The target was a bacterial biotin carboxyl carrier domain-containing protein.

Target sequence: MVGTFYRRPAPDRPPFVEIGQDVGPDDAVCLVEVMKLFNTIVAGQAGRIVEICVEDATPVAVGQVLVRIDPAD

Starting nanobody (both chains numbered sequentially): EVQLVESGGGLVQPGGSLRLSCTTSTSLSSIDLLGWYRQAPGKQRELVASITLGGITNYADSMKGRFTISRDNARNTVFLEMNNLTTEDTAVYYCNAEIPQNGFIVLDYWGQGTQVTVSS

Predicted starting complex, target first:
């Protein structure tokens, strides 16, 4: 286990992304909390969100796939 | 970017065999999971077979014993050998590559598809 996956920047905010949404490389897709430090994960590649593999507030491990992107290019 | 090019589809009689090929523009050793999917008219795309970088294979239940996925790292090619084909196997077959990005994100690349038609 490396941390906790969050779909949204705060409990009262909408998710960063939804399935089917187009994203650019710098767009946030989720947060991973590790030892109370919150890390914003960006897409890193332009494309479309095709899967969000894990439910909000779920423990996750190193190398666990959280989001799948269909690259735009 | 990664390009995937499928080939080997065509018309075959029931009980026949085909071998599909998918050539990638990057080394297969950089791809975590390679797979074959298919989509028949009016149906959702479904997994047929996958193979990991370490050689672990997975098959959909209906394909067990009839289909074999394999890879040739030297030629950057993944294969699907299909035997004992039936009309239910008629579909467009797609090659898929999952490439890791940023530790938690996977880039999902698809080929254009190759048509397999099983008809007497």

All structures and effects described here were predicted by a model, and none was checked by experiment.

## Trial 1: position 101

Substituting Q to Y at position 101, in the binder's CDR3 loop, was predicted to be harmful. Q101 had hydrogen-bonded to the backbone of target G44. The variant could not be placed reliably, but a rigid aromatic ring may have fitted poorly against this target loop.

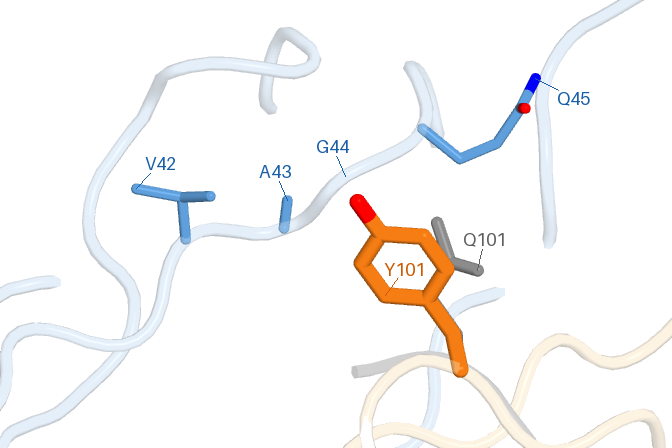
Q to Y at position 101 near target V42 to Q45, with the old side chain gray, the new one orange and target residues blue. Each close-up shows one of several predicted models, with close polar atoms joined by dashes; the text goes by what most predictions agree on, which may be fewer bonds.

## Trial 2: position 104

With F to L at position 104, computed binding went down. F104 had packed against target V2, V32, I41 and L66, while its backbone bonded to L66 and V67. No dependable pose emerged, though the smaller leucine probably covered this hydrophobic patch less well.

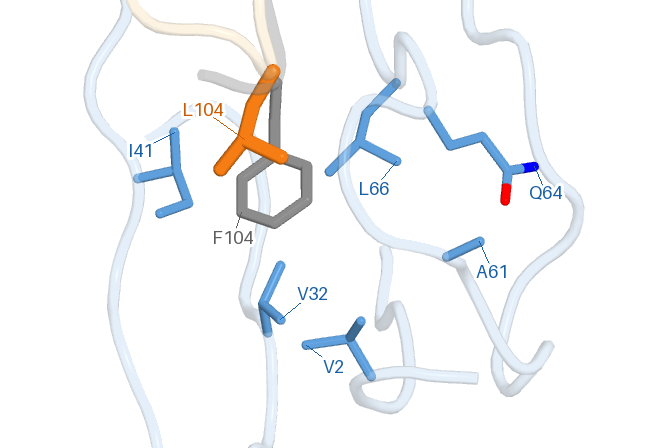
F to L at position 104, with target V2, V32, I41 and L66.

## Trial 3: position 98

Changing E to L at position 98 gave what was expected to be a weaker binder. E98 had lain against target R68 and formed a salt bridge with it. The new arrangement was uncertain, but uncharged leucine could not have kept that pairing.

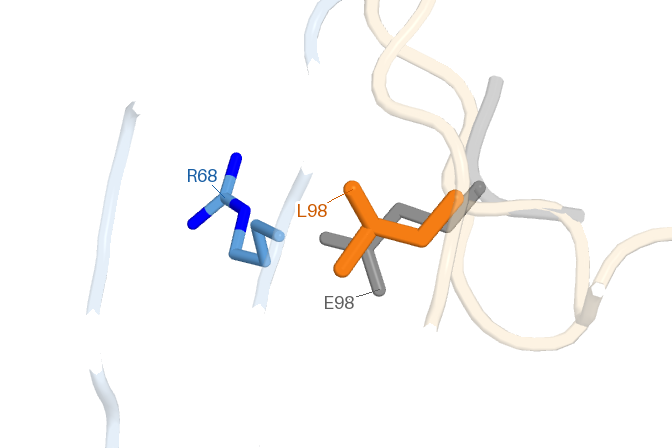
E to L at position 98, beside target R68.

## Trial 4: positions 106, 108 and 109

Together, V to E at position 106, D to N at 108 and Y to G at 109 lowered computed binding. Binder V106 had touched target V65, and Y109 had rested on P71. The backbones of V106 and D108 had paired with the target strand carrying V67 and I69. The variant had no reliable pose, and no single substitution could be blamed.

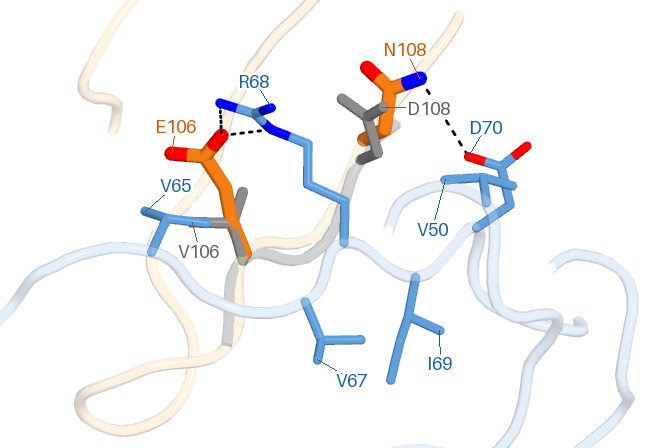
V to E at position 106 and D to N at 108, near target V65 and V67 to D70.

## Trial 5: positions 102, 105 and 109

The combination of N to E at position 102, I to K at 105 and Y to R at 109 was predicted to be harmful. Binder N102 had only grazed target V42, whereas I105 had sat among V29, I41, A43 and I69, and Y109 on P71. Putting charges on hydrophobic surfaces was a plausible cost, although the pose was uncertain and the effects were inseparable.

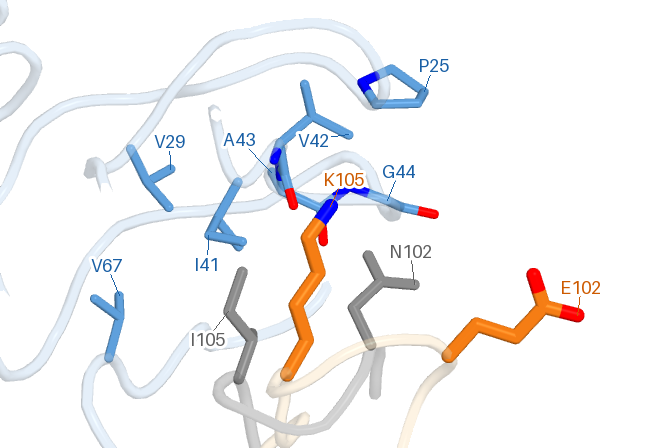
I to K at position 105 and N to E at 102, laid onto the earlier pose near target V29, I41, V42 and A43.

## Trial 6: position 101

Computed binding fell with Q to F at position 101. Phenylalanine could not supply glutamine's hydrogen bond to target G44, and the complex was not modelled with confidence. Since tyrosine had also fared poorly, the ring seemed a likelier problem than the hydroxyl.

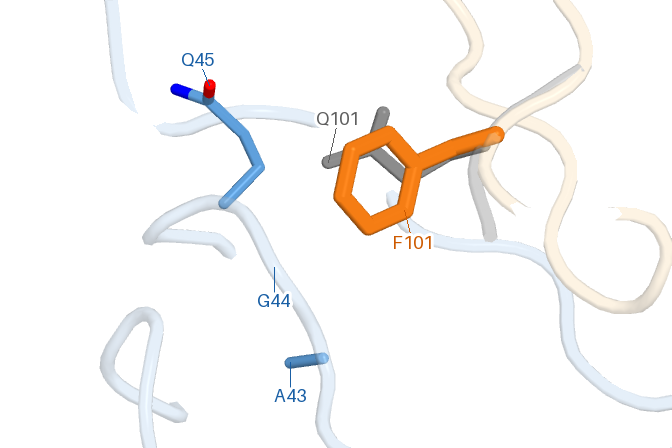
Q to F at position 101, near target A43, G44 and Q45.

## Trial 7: position 106

The variant with V to F at position 106 was expected to be a weaker binder. V106 had packed on target V65 while its backbone bonded to V67 and I69. No clear pose was found, but there may have been too little room for a ring so close to the paired backbones.

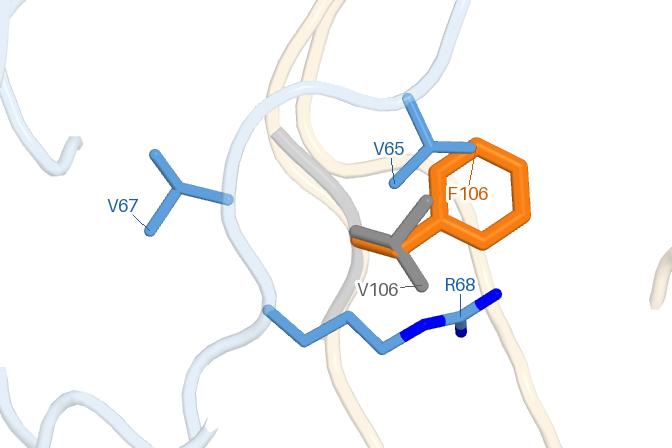
V to F at position 106, with target V65, V67 and R68.

## Trial 8: position 108

Substituting D to V at position 108 raised computed binding sharply, and this design became the reference. The backbone bond to target I69 persisted, and both the new valine and binder V106 now packed against target R68. Valine favors strand geometry and could cover the nonpolar part of the arginine side chain, either of which may have helped.

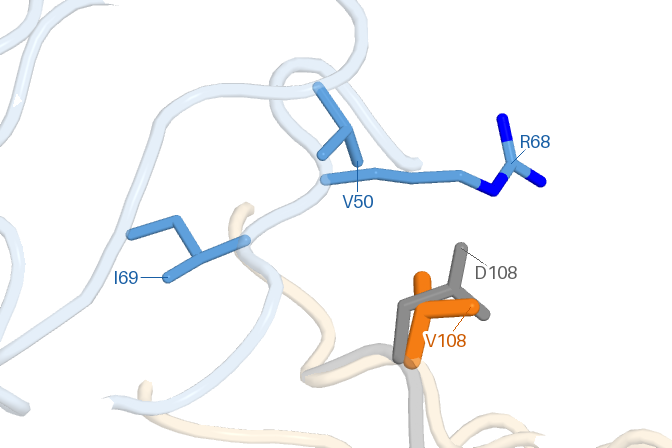
D to V at position 108, with target V50, R68 and I69.

## Trial 9: positions 100, 106 and 107

Making P to H at position 100, V to A at 106 and L to I at 107 was predicted to be helpful, and all three entered the reference. H100 reached target V65, where proline had made no lasting contact. A106 kept V65 and the backbone bonds but left R68, while I107 packed on Q45, I69 and P71 as leucine had. Binder I105 exchanged target A43 for V67. This trial alone could not assign the credit.

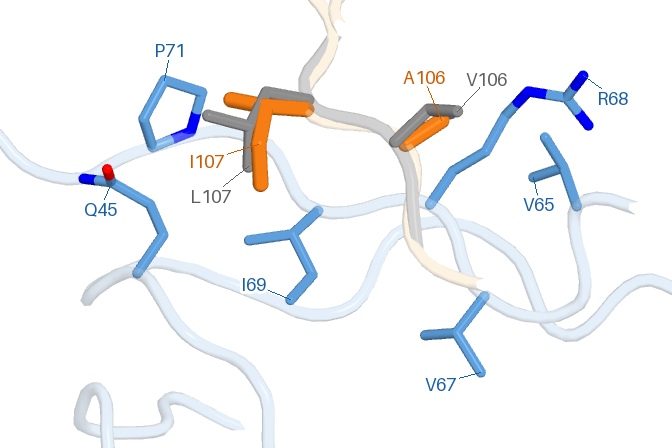
V to A at position 106 and L to I at 107, with target Q45, V65, R68, I69 and P71.

## Trial 10: position 106

Reverting A to V at position 106 was predicted to be very harmful. Valine regained contact with target R68, but binder H100 lost V65, and binder N102 lost a hydrogen bond it made in the reference to the backbone of target V42. A small side chain apparently let the loop settle better, consistent with the poor result for phenylalanine.

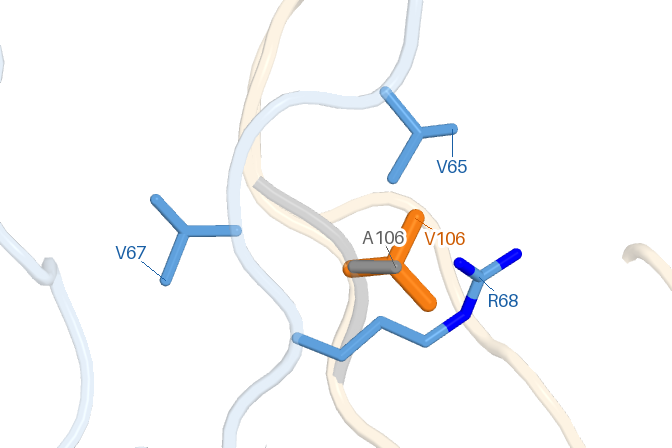
A to V at position 106, with target V65, V67 and R68.

## Trial 11: positions 98, 102 and 103

With E to W at position 98, N to V at 102 and G to T at 103, computed binding dropped steeply. The new side chains could supply neither the salt bridge to target R68 nor asparagine's polar group near V42. Binder G103 had only brushed target G63 and Q64. The pose was unreliable, and each substitution's share remained unknown.

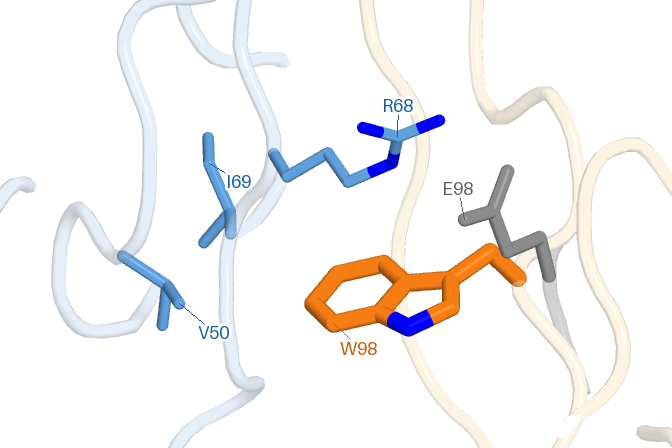
E to W at position 98, near target V50, R68 and I69.

## Trial 12: position 105

Changing I to M at position 105 produced an expected weaker binder. Methionine kept the contacts with target I41, V67 and I69 and added V29, so the contacts did not explain the decline. Isoleucine's more rigid, branched shape may have suited the site better.

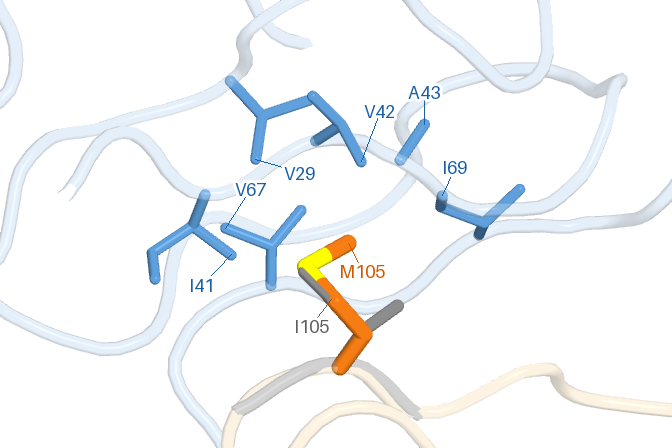
I to M at position 105, among target V29, I41, V67 and I69.

## Trial 13: position 107

Reverting I to L at position 107 was predicted to be harmless, with no clear gain, so the reference kept isoleucine. Both residues packed on target Q45, I69 and P71. Binder N102 lost its hydrogen bond to target V42, suggesting that this bond mattered little by itself.

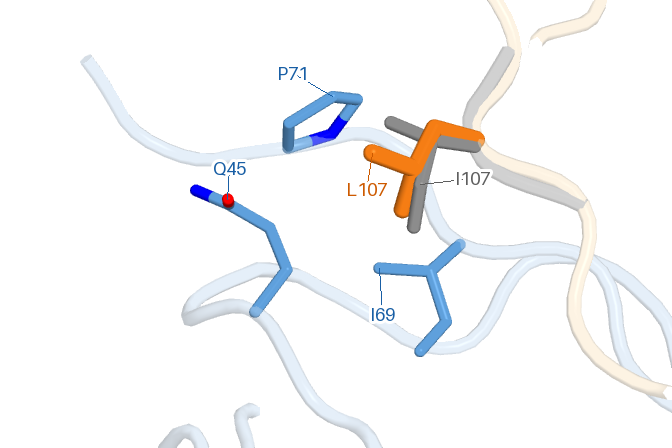
I to L at position 107, with target Q45, I69 and P71.

## Trial 14: position 109

Computed binding went down with Y to G at position 109. Tyrosine had rested on target P71, whereas glycine made no stable contact. Binder framework residue E1 now touched P71, but apparently did not replace the favorable packing of an aromatic ring on proline.

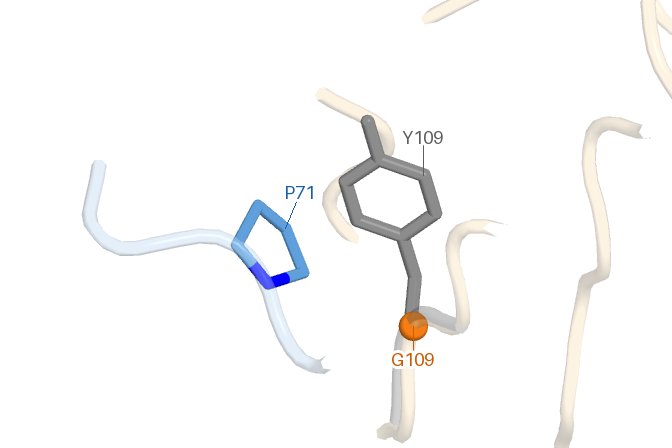
Y to G at position 109, beside target P71.

## Trial 15: position 101

The design with Q to I at position 101 was expected to be a stronger binder and became the reference. By this stage glutamine only skimmed target A43, G44 and Q45, while isoleucine packed on G44. A compact aliphatic group probably fitted against the exposed glycine backbone better than a ring, although the aromatics had been tried in an earlier design.

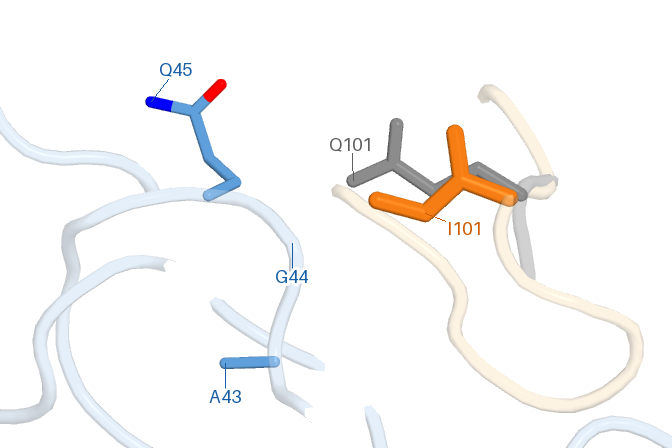
Q to I at position 101, near target A43, G44 and Q45.

## Trial 16: position 108

Substituting V to T at position 108 was predicted to be harmful. Threonine retained the backbone bond to target I69 but lost valine's packing on R68 and D70. Because the two side chains have similar shapes, nonpolar contact seemed to matter here beyond branching alone.

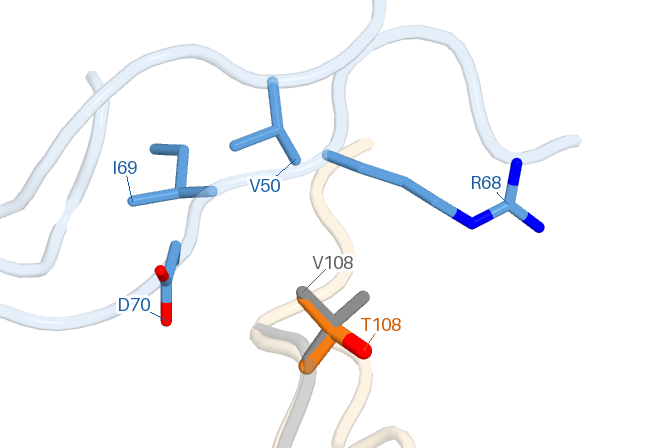
V to T at position 108, with target V50, R68, I69 and D70.

## Trial 17: positions 98, 102 and 105

Combining E to R at position 98, N to Q at 102 and I to L at 105 gave what was expected to be a much weaker binder. The original residues had engaged target R68, the V42 backbone and the I41, V67 and I69 patch, respectively. Repulsion from R68 was a likely contributor, but there was no trustworthy pose and the causes could not be separated.

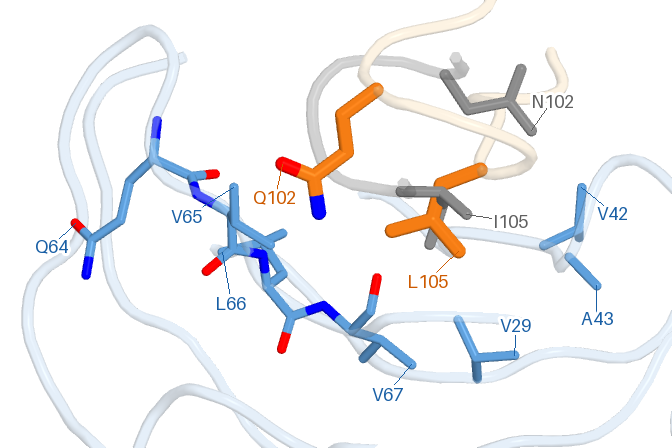
I to L at position 105 and N to Q at 102, near target V29, V42, A43 and V67.

## Trial 18: position 103

With G to S at position 103, computed binding decreased. Both residues made only glancing contact with target G63 and Q64, so the contacts offered no explanation. The loop may have needed a backbone shape that glycine adopts more easily.

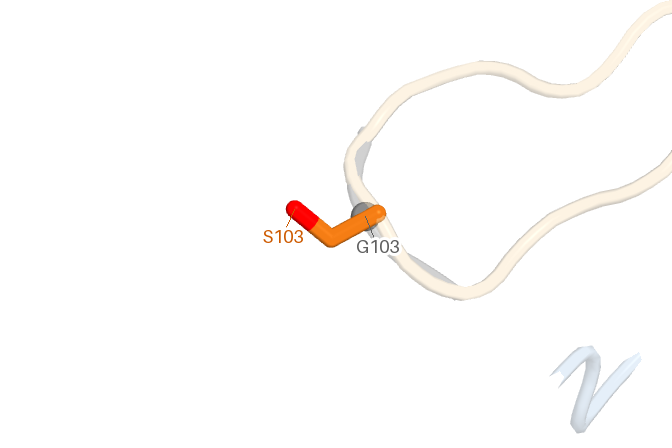
G to S at position 103, with no target residue close enough to be drawn.

## Trial 19: position 98

Changing E to V at position 98 was predicted to be very harmful. The salt bridge with target R68 gave way to a marginal contact, and new packing by binder A106 on R68 did not compensate. As with leucine, the missing negative charge was the probable cause.

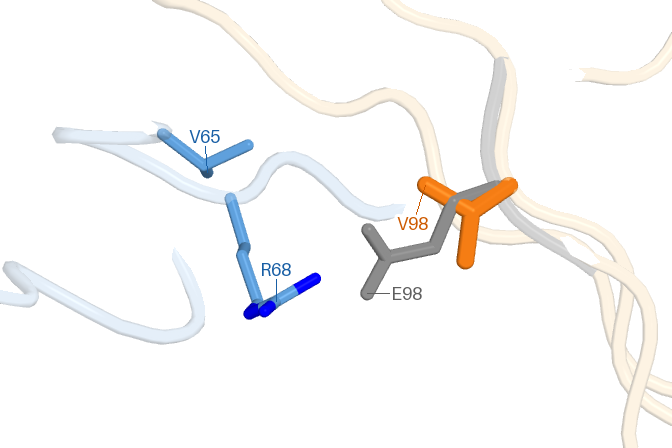
E to V at position 98, near target V65 and R68.

## What the predictions favored

The best design came from trial 15 and was expected to be a much stronger binder than the start. It carried H100, I101, A106, I107 and V108.

Final sequence: EVQLVESGGGLVQPGGSLRLSCTTSTSLSSIDLLGWYRQAPGKQRELVASITLGGITNYADSMKGRFTISRDNARNTVFLEMNNLTTEDTAVYYCNAEIHINGFIAIVYWGQGTQVTVSS

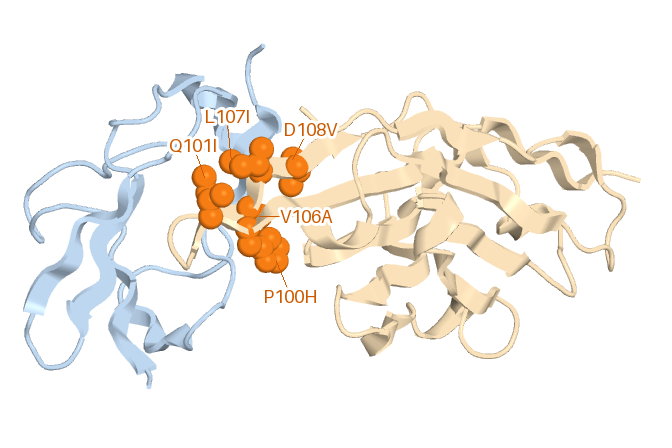
The final complex, with the target pale blue, the binder pale orange and side chains that differ from the start shown as orange spheres.

The predictions favored a CDR3 whose backbone, at positions 104, 106 and 108, paired with target L66, V67 and I69. Binder F104 and I105 covered the hydrophobic surface around target I41, and Y109 lay on P71. Target R68 was best served by acidic E98 together with nonpolar V108. Position 106 preferred a small alanine, 101 an aliphatic isoleucine and 103 glycine, while 107 accepted isoleucine or leucine. H100 touched target V65, but its own contribution was never isolated.

The changes to avoid, according to the predictions, were removing the charge at 98, enlarging 103 or 106, placing aromatics at 101 or polar residues at 108, and giving up the rings at 104 and 109 or the isoleucine at 105.